User: The target is C-type lectin domain family 2 member B-like, from snakes.

Target sequence: MLENRTKEEAALWQWKILTLTEIFRDLQIGKVLNCSICKIQWMQLSKKCYFFRNREMNWYSSQAFCQEENADLMVVTSKEEMQFLKFHASMQYYLDPKRYQYDKFWIGLAYDIVERRWLWIDGTAFKPSRYGALGDHGCAYVQNESLRSQPCGDVAKSICETTVQFGWSI

Starting nanobody, numbered sequentially along the chain: EVQLQASGGGLVQPGGSLRLSCAASGIFMKIANMSWYRQAPGKQREVVATIAGDGSTKYQDSVEGRFTISRDMAKNTVYLQMNSLKPEDTAVYFCNAKLRTRRREEYWGQGTQVTVSS

In silico complex, binder last:
Amino acid sequence: MLENRTKEEAALWQWKILTLTEIFRDLQIGKVLNCSICKIQWMQLSKKCYFFRNREMNWYSSQAFCQEENADLMVVTSKEEMQFLKFHASMQYYLDPKRYQYDKFWIGLAYDIVERRWLWIDGTAFKPSRYGALGDHGCAYVQNESLRSQPCGDVAKSICETTVQFGWSI
Amino acid sequence: EVQLQASGGGLVQPGGSLRLSCAASGIFMKIANMSWYRQAPGKQREVVATIAGDGSTKYQDSVEGRFTISRDMAKNTVYLQMNSLKPEDTAVYFCNAKLRTRRREEYWGQGTQVTVSS
């Protein structure tokens, strides 16, 4: 329990350090900055904000939570986003001797019986040639560095994403 | 393109049954709350039953136990089985879809008339 809080606090500090480091580097080279701000405890990658939620819920409840935050379960649209997802999911290893496993994180990807394929919640099709096959039922999650599937009624942590509401160049 | 097509209305005697269908296209059912609404002459439109993406259901008190909302995910179709119909169930029935995403999109079908009379 204290180890989980310490791990979460370390992840928050790492996020702050990485963010500040990128800002200072961009200022030193004269790069035009987009002053985009995510909510507290949300991480930023490019023009999107992400929240890694520790509470375990089924896929439907996870999407409902994200919606209440004016967000959706994460939709992976780039290699950079996939690397970001895998990096942060791998940091969620629980070292308690009773729980030696990586946490599962729901993403916004589920099997559509009508189209007989995996769809992101924005309606775009999943590309199995890039990320591997997921089977023919259920909802998708990330565990460590792997995209996997399980019944949508099972529980996992989740990742919400939204776009930055305000941004400008300096 | 999202389309909702409601059907199955008609004239029935009190105590009778009807089954309404709502065929949906362009909707990912797992992220949608599907509802039936009704509107009687001179009254405001009211929700009758809802089925959420996870399959959970909710009913208006006056129809609970008599009406059953269900869906066929493979056909992208929602049903309202109406049993023990009463004259006060007479109304135009509408299918509604609310997407449970940050954009909160909402769609309506055309109404289908249900008339319960002797």
């Amino acid at each position: 329990m204290l180890e989980n809080r310490t791990k979460e606090e370390a992840a928050l500090w790492q996020w702050k350090i990485l963010t500040l480091t990128e800002i200072f580097r961009d200022l030193q080279i004269g790069k035009v900055l987009n002053c985009s701000i995510c909510k507290i405890q949300w991480m930023q990658l490019s023009k999107k904000c992400y929240f890694f939620r520790n509470r375990e819920m089924n896929w439907y409840s996870s999407q409902a939570f994200c919606q209440e935050e004016n967000a959706d379960l994460m939709v992976v649209t780039s290699k950079e986003e996939m690397q970001f997802l895998k990096f942060h999911a791998s940091m969620q290893y629980y070292l308690d001797p009773k729980r030696y496993q990586y946490d599962k994180f729901w993403i916004g990807l589920a099997y559509d019986i009508v189209e007989r394929r995996w769809l992101w919640i924005d309606g775009t099709a999943f590309k199995p040639s890039r990320y591997g096959a997921l089977g023919d039922h259920g909802c998708a999650y990330v565990q460590n560095e792997s995209l996997r599937s399980q019944p949508c009624g099972d529980v996992a942590k989740s990742i919400c994403e939204t776009t930055v509401q305000f941004g400008w160049s300096i | 393109e999202v389309q909702l097509q409601a059907s199955g209305g008609g004239l029935v005697q009190p105590g009778g049954s009807l089954r309404l269908s709502c065929a949906a296209s362009g909707i990912f059912m797992k992220i949608a709350n599907m509802s039936w609404y009704r509107q009687a002459p001179g009254k405001q439109r009211e929700v009758v039953a809802t089925i959420a993406g996870d399959g959970s259901t909710k009913y208006q008190d006056s129809v609970e136990g008599r009406f059953t909302i269900s869906r066929d995910m493979a056909k992208n179709t929602v049903y309202l089985q109406m049993n023990s119909l009463k004259p006060e169930d007479t109304a135009v029935y509408f299918c509604n879809a609310k997407l449970r995403t940050r954009r909160r999109e909402e769609y309506w079908g055309q109404g289908t008339q249900v008339t319960v009379s002797s």

All structures and outcomes here are computer predictions, with nothing measured in a lab.

The first round makes Arg102→Gln in the nanobody's CDR3. What happens?

Model: Arg102 lies against the target's Asn70, Ala71 and Asp72, holding Asp72 by a salt bridge and a backbone hydrogen bond. The mutation is predicted to weaken binding, and no reliable pose emerges. Neutral glutamine cannot form the salt bridge, which may matter in this design. The start remains the reference.

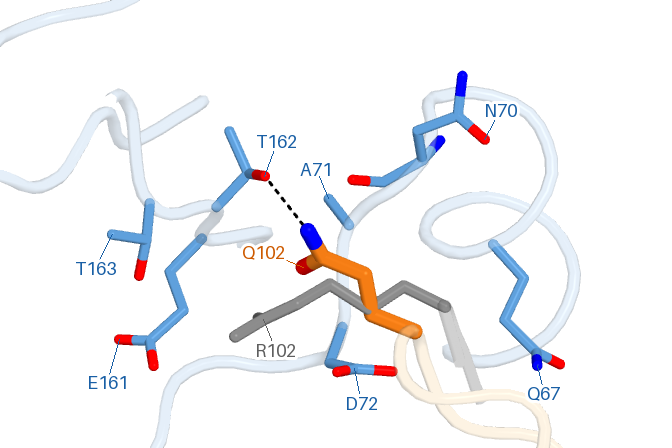
Arg102→Gln near target Asn70, Ala71 and Asp72, with the old side chain gray, the new one orange and target residues blue. In every panel, a dashed line is a polar contact in that particular model; the text follows the consensus of the predictions, so the two can differ.

User: What about Leu99→Gln, also in CDR3?

Model: Leu99 only grazes target Gln67. The mutation is predicted to strengthen binding and joins the reference. Gln99 makes no lasting target contact, so the gain may be indirect, perhaps through the loop's shape.

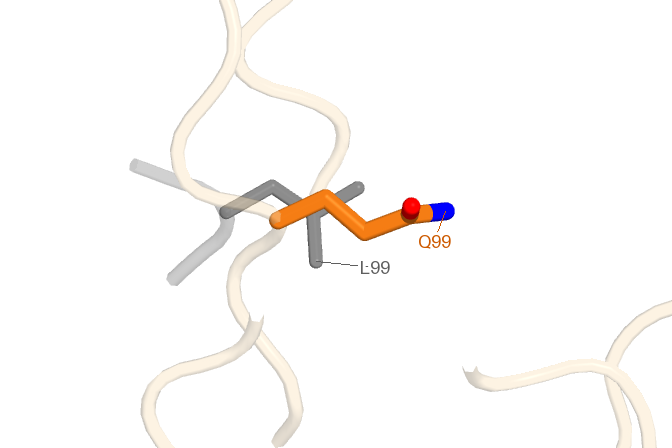
Leu99→Gln, with no target residue near enough to draw.

User: And Phe28→Met + Asp54→Phe?

Model: Phe28, in CDR1, rests on target Ala110, Asp112 and Leu119, and Asp54, in CDR2, on target Tyr60. The pair is predicted to weaken binding greatly. The model cannot place the nanobody with confidence, and either the lost ring or the added bulk could be responsible.

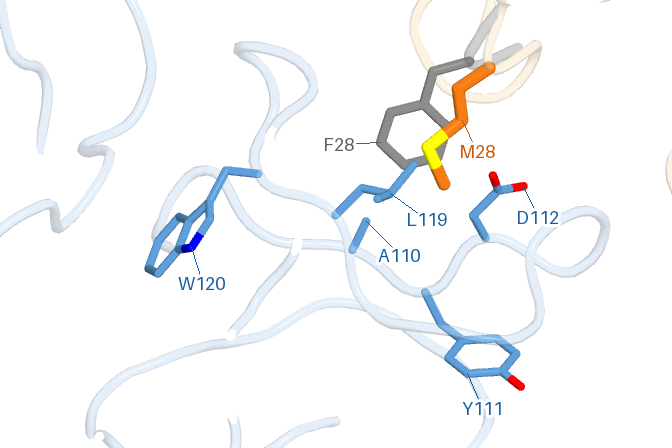
Phe28→Met overlaid on the reference pose, near target Ala110, Asp112 and Leu119.

User: How does Ile31→Ala fare?

Model: This CDR1 isoleucine touches the target's Trp59 and Ile121. Trimming it is predicted to weaken binding sharply, leaving the pose uncertain. Alanine is probably too short to fill the space between those hydrophobic side chains.

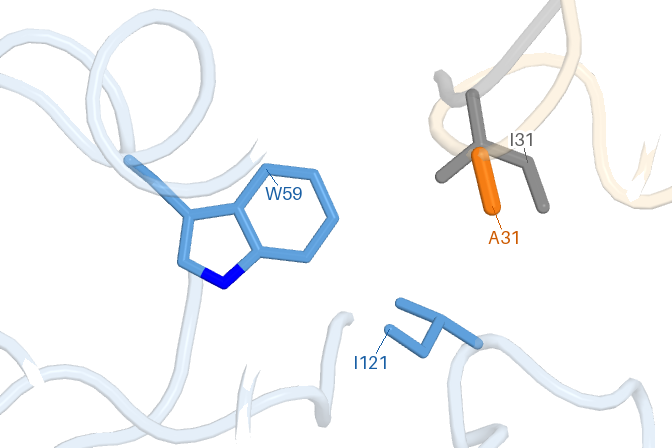
Ile31→Ala beside target Trp59 and Ile121.

User: Next is Lys30→Arg + Asp54→Thr.

Model: Both old residues contact target Tyr60, and Lys30, in CDR1, also hydrogen-bonds to the backbone of target Tyr111. Together the mutations are predicted to weaken binding severely, with no dependable pose. Arginine's broader tip may fit poorly, but its effect cannot be separated from threonine's.

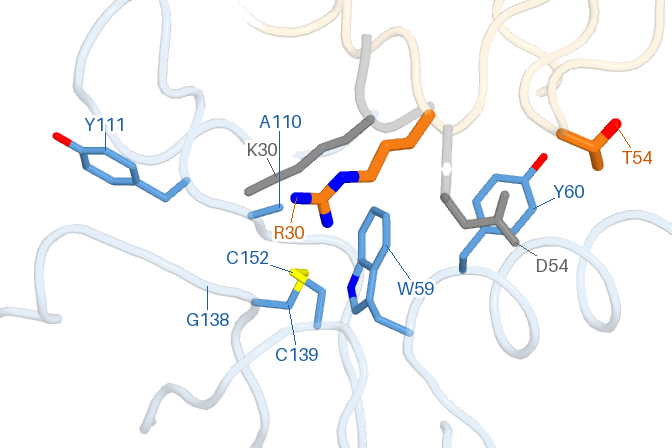
Lys30→Arg + Asp54→Thr near target Trp59, Tyr60 and Tyr111.

User: What does Arg102→Gln do with Gln99 in place?

Model: Arg102 still contacts the target's Asn70 to Asp72 stretch, salt bridge included. This time the mutation is predicted to weaken binding greatly, again without a settled pose. Gln99 apparently does not compensate for losing the arginine.

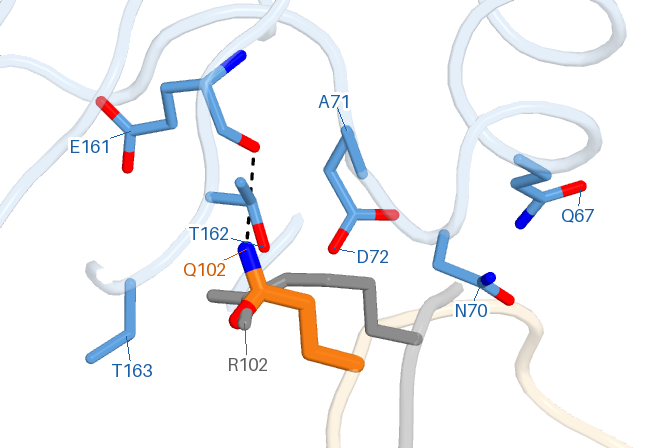
Arg102→Gln near target Asn70, Ala71 and Asp72.

User: And Asp54→Glu + Thr101→Lys?

Model: Asp54 leans on target Tyr60, while the backbone of Thr101, in CDR3, hydrogen-bonds to target Gln67. The combination is predicted to weaken binding by a wide margin, and placement becomes unreliable. Both replacements are longer, so either might crowd the interface.

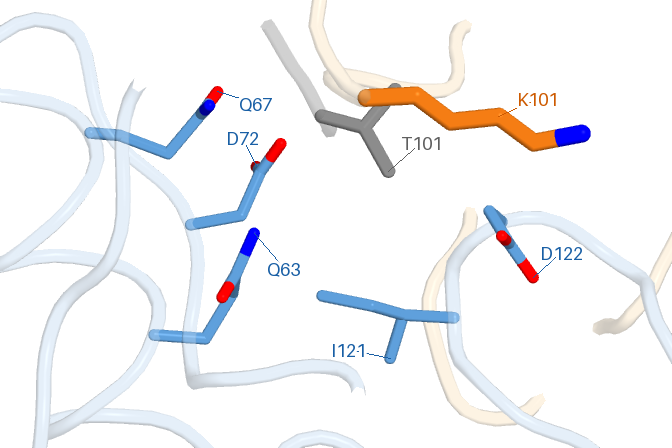
Thr101→Lys overlaid on the reference pose, near target Gln67, Ile121 and Asp122.

User: What about Phe28→Leu?

Model: Phe28 covers target Ala110, Asp112 and Leu119. Leucine is predicted to weaken binding substantially. It leaves that patch and touches target Ile121 instead, suggesting that the site needs a broad, flat ring as well as hydrophobicity.

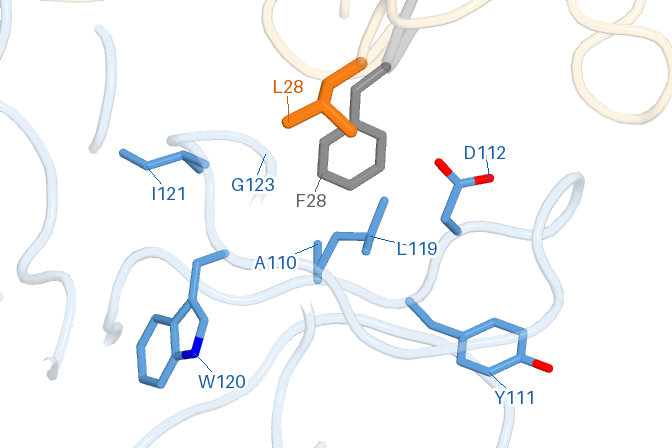
Phe28→Leu near target Ala110, Asp112, Leu119 and Ile121.

User: How about Gly53→Lys in CDR2?

Model: Gly53 just brushes target Tyr60. Lysine is predicted to weaken binding heavily, and no convincing pose is found. There may be little room for a side chain, or the loop may need glycine's backbone freedom.

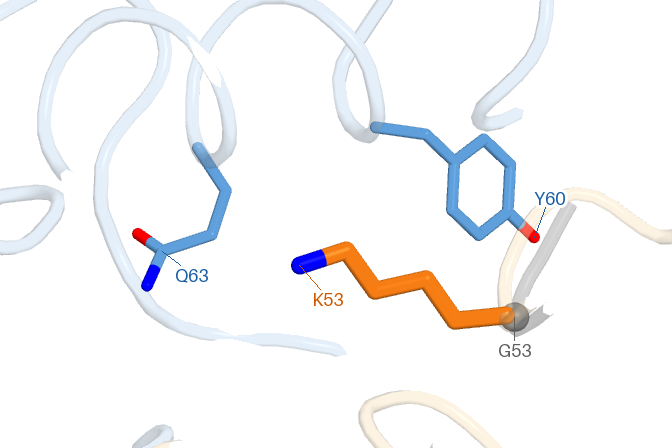
Gly53→Lys overlaid on the reference pose, near target Tyr60 and Gln63.

User: And Phe28→Arg?

Model: This replaces the ring lying on target Ala110, Asp112 and Leu119. It is predicted to weaken binding greatly, with the pose left unresolved. Arginine could in principle pair with Asp112, but its charge probably suits the nonpolar Ala110 and Leu119 poorly.

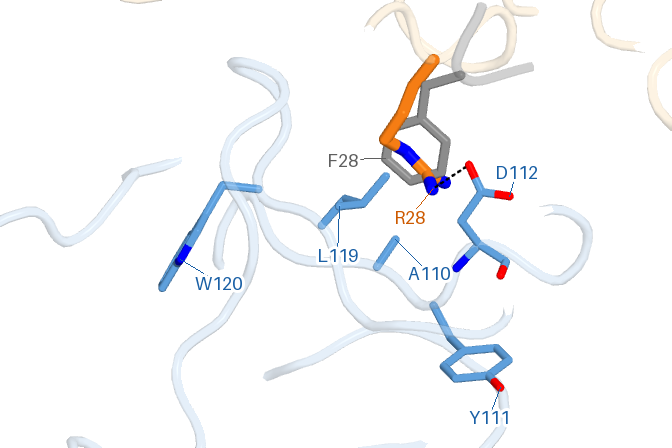
Phe28→Arg overlaid near target Ala110, Asp112 and Leu119.

User: What happens with Arg100→Asn in CDR3?

Model: In the reference, Arg100 hydrogen-bonds to target Gln63 through its backbone. Asparagine is predicted to strengthen binding and is carried forward. The same bond persists, so contacts do not explain the gain. A compact polar side chain may simply be easier to accommodate.

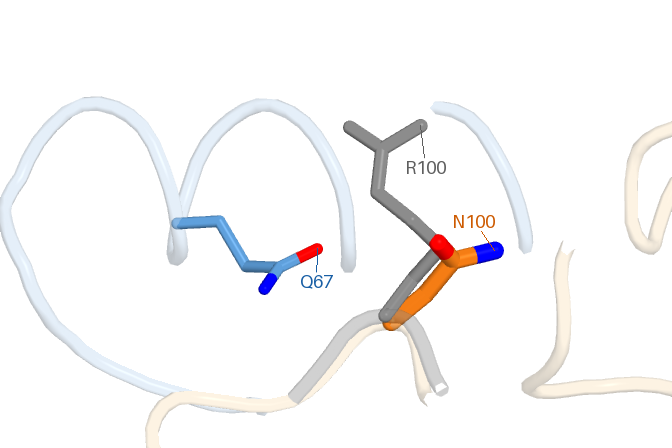
Arg100→Asn near target Gln67.

User: Then Asn100→Phe?

Model: Asn100 has that backbone bond to target Gln63. The swap is predicted to weaken binding markedly, so asparagine stays. Phe100 keeps the bond, adds one to target Gln67 and presses against target Ala64 and Gln67. More contact does not help here, possibly because this mostly polar helix face suits a small polar neighbor.

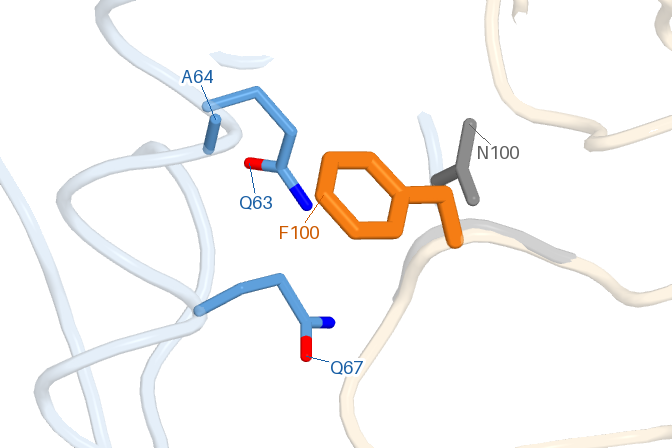
Asn100→Phe beside target Gln63, Ala64 and Gln67.

User: What about Gly53→Gln?

Model: The glycine has only fleeting contact with target Tyr60. Glutamine is predicted to weaken binding greatly. It does settle against Tyr60, but that seems not to repay the cost of a side chain here.

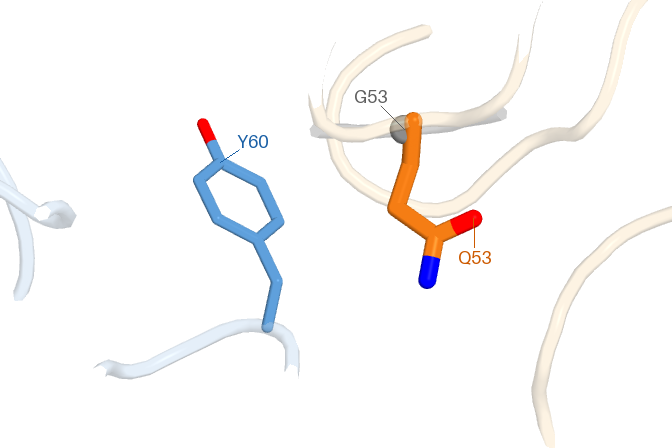
Gly53→Gln beside target Tyr60.

User: And Gly53→Asp?

Model: Starting from the same faint contact with target Tyr60, aspartate is predicted to weaken binding, though less than lysine or glutamine. It too rests on Tyr60. The shortest replacement costing least is consistent with limited room.

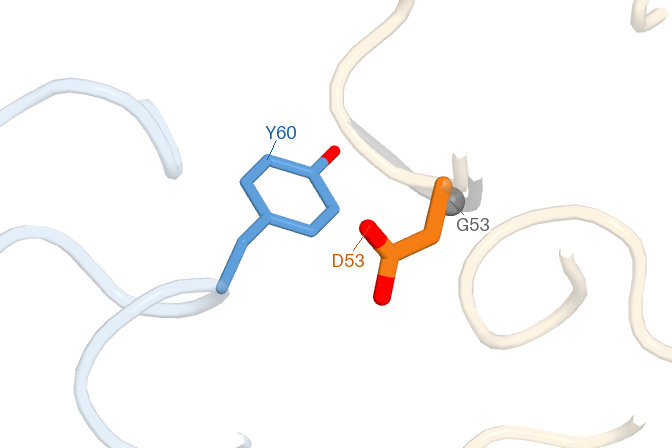
Gly53→Asp beside target Tyr60.

User: How does Thr101→Ile fare?

Model: Thr101's backbone bonds to target Gln67. Isoleucine is predicted to weaken binding sharply. It contacts target Ile121 and Asp122 instead, while the nanobody's Phe28 loses target Tyr111 and its Arg102 loses target Asn70 and Ala71. The larger side chain may push neighboring contacts out of place.

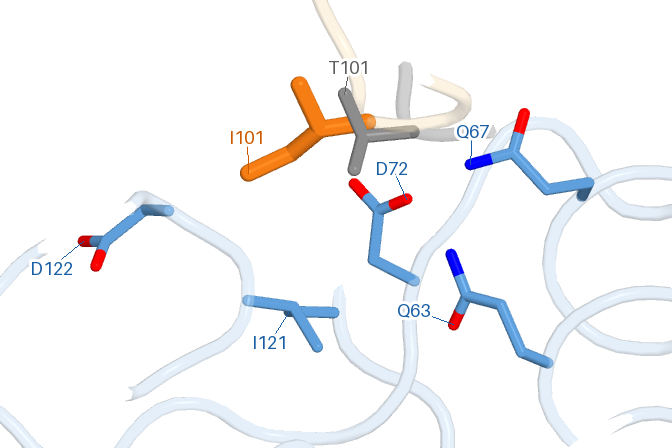
Thr101→Ile near target Gln67, Ile121 and Asp122.

User: Next is Arg102→Pro + Arg104→Leu.

Model: Arg102 touches target Asn70, Ala71, Asp72 and Thr162, with its salt bridge and backbone bond to Asp72. Arg104, also in CDR3, skims target Gln67 and Asn70. The pair is predicted to weaken binding severely and yields no trustworthy pose. Proline stiffens the backbone and lacks its hydrogen-bond donor, a plausible cause, though leucine may contribute.

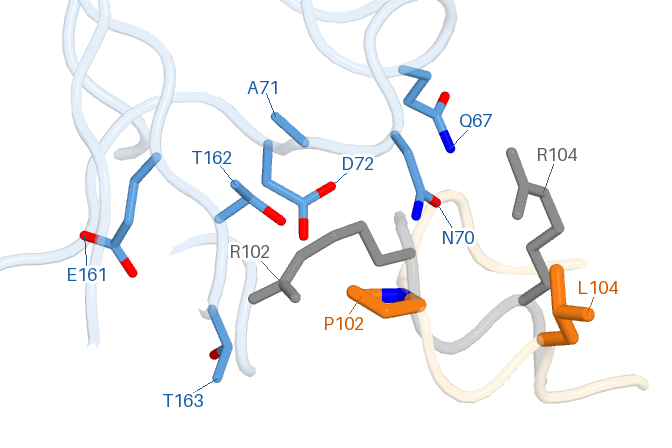
Arg102→Pro + Arg104→Leu overlaid on the reference pose, near target Gln67, Asn70 and Asp72.

User: And Lys30→Val + Arg102→Gln?

Model: Lys30 lies against target Tyr60 and hydrogen-bonds to the backbones of target Tyr111 and Gly138. Arg102 has the contacts just described. This pair is predicted to strengthen binding, and both mutations enter the reference.

Val30 sits against target Trp59, a natural hydrophobic partner. Gln102 gives up the salt bridge and Thr162 but keeps target Asn70, Ala71 and Asp72, including the backbone bond. The nanobody's Thr101 trades its bond to target Gln67 for contact with target Ile121. Gln102 fares poorly in the earlier rounds, so Val30 or the now-present Asn100 may make it acceptable. Neither mutation can be credited alone.

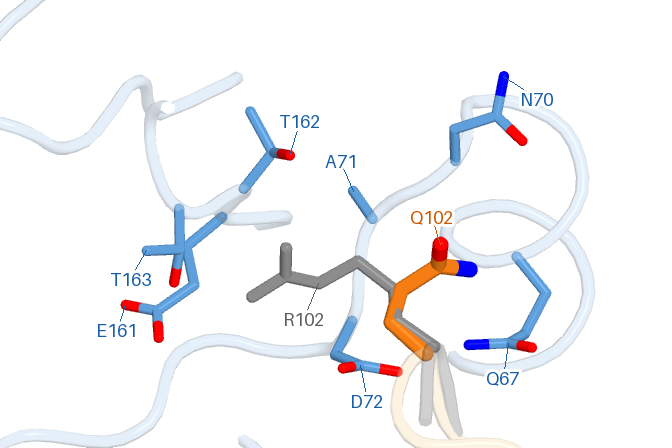
Arg102→Gln beside target Asn70, Ala71 and Asp72.

User: What about Phe28→Tyr?

Model: Phe28 now contacts target Ala110, Tyr111, Asp112 and Leu119. Adding a hydroxyl is predicted to weaken binding greatly. Tyr28 still touches Asp112 and Leu119 and hydrogen-bonds to the backbones of Ala110 and Leu119, but no longer lies against Ala110 or Tyr111. Elsewhere, Val30 gains target Tyr60, and Thr101 returns from target Ile121 to Gln67. The new bonds may not repay burying a polar group and shifting the ring.

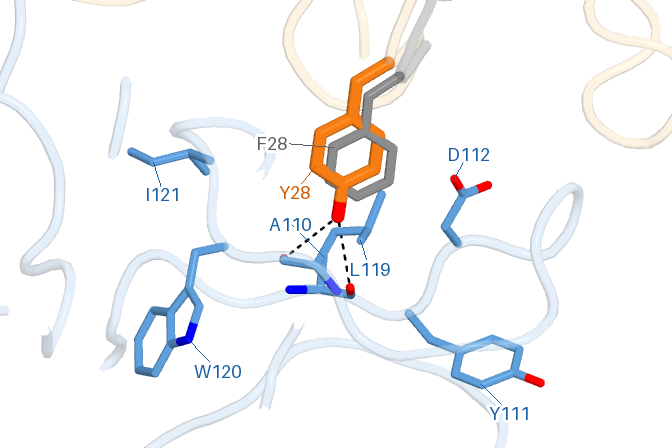
Phe28→Tyr near target Ala110, Tyr111, Asp112 and Leu119.

User: Which design comes out best, and what does this target want?

Model: The best carries Lys30→Val + Leu99→Gln + Arg100→Asn + Arg102→Gln. It is predicted to bind far more strongly than the start, with a confidently modelled interface.

Final sequence: EVQLQASGGGLVQPGGSLRLSCAASGIFMVIANMSWYRQAPGKQREVVATIAGDGSTKYQDSVEGRFTISRDMAKNTVYLQMNSLKPEDTAVYFCNAKQNTQRREEYWGQGTQVTVSS

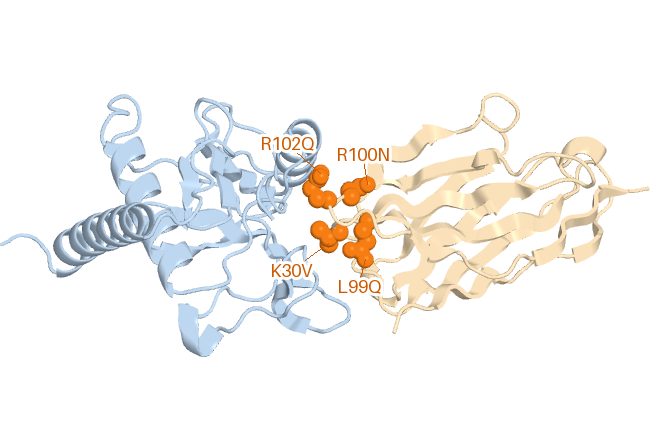
The final complex, with the target pale blue, the nanobody pale orange and side chains that differ from the start as orange spheres.

The predictions favor hydrophobic contacts from CDR1: phenylalanine at 28 on the target's Ala110 to Asp112 stretch and Leu119, and isoleucine at 31 against target Trp59, Gln63 and Ile121. Valine at 30 joins them on Trp59, though its support comes only alongside Gln102.

In CDR3 they favor modest polar side chains: glutamine at 99, asparagine at 100 with its backbone bonded to target Gln63, and threonine at 101 against target Ile121. Position 102 follows the target's Asn70 to Asp72 loop and bonds to Asp72 through its backbone, with glutamine suitable only in the final combination. Near target Tyr60, glycine is preferred at 53, and Asp54 stays, though it is never mutated alone. The nanobody's Asn76 also touches target Val114 and its Arg103 bonds to the backbone of target Asp122, both untested.

The predictions argue against replacing Phe28, even with tyrosine, shrinking Ile31, adding a side chain at 53, or putting bulky hydrophobic groups at 100 or 101, even where doing so creates new contacts.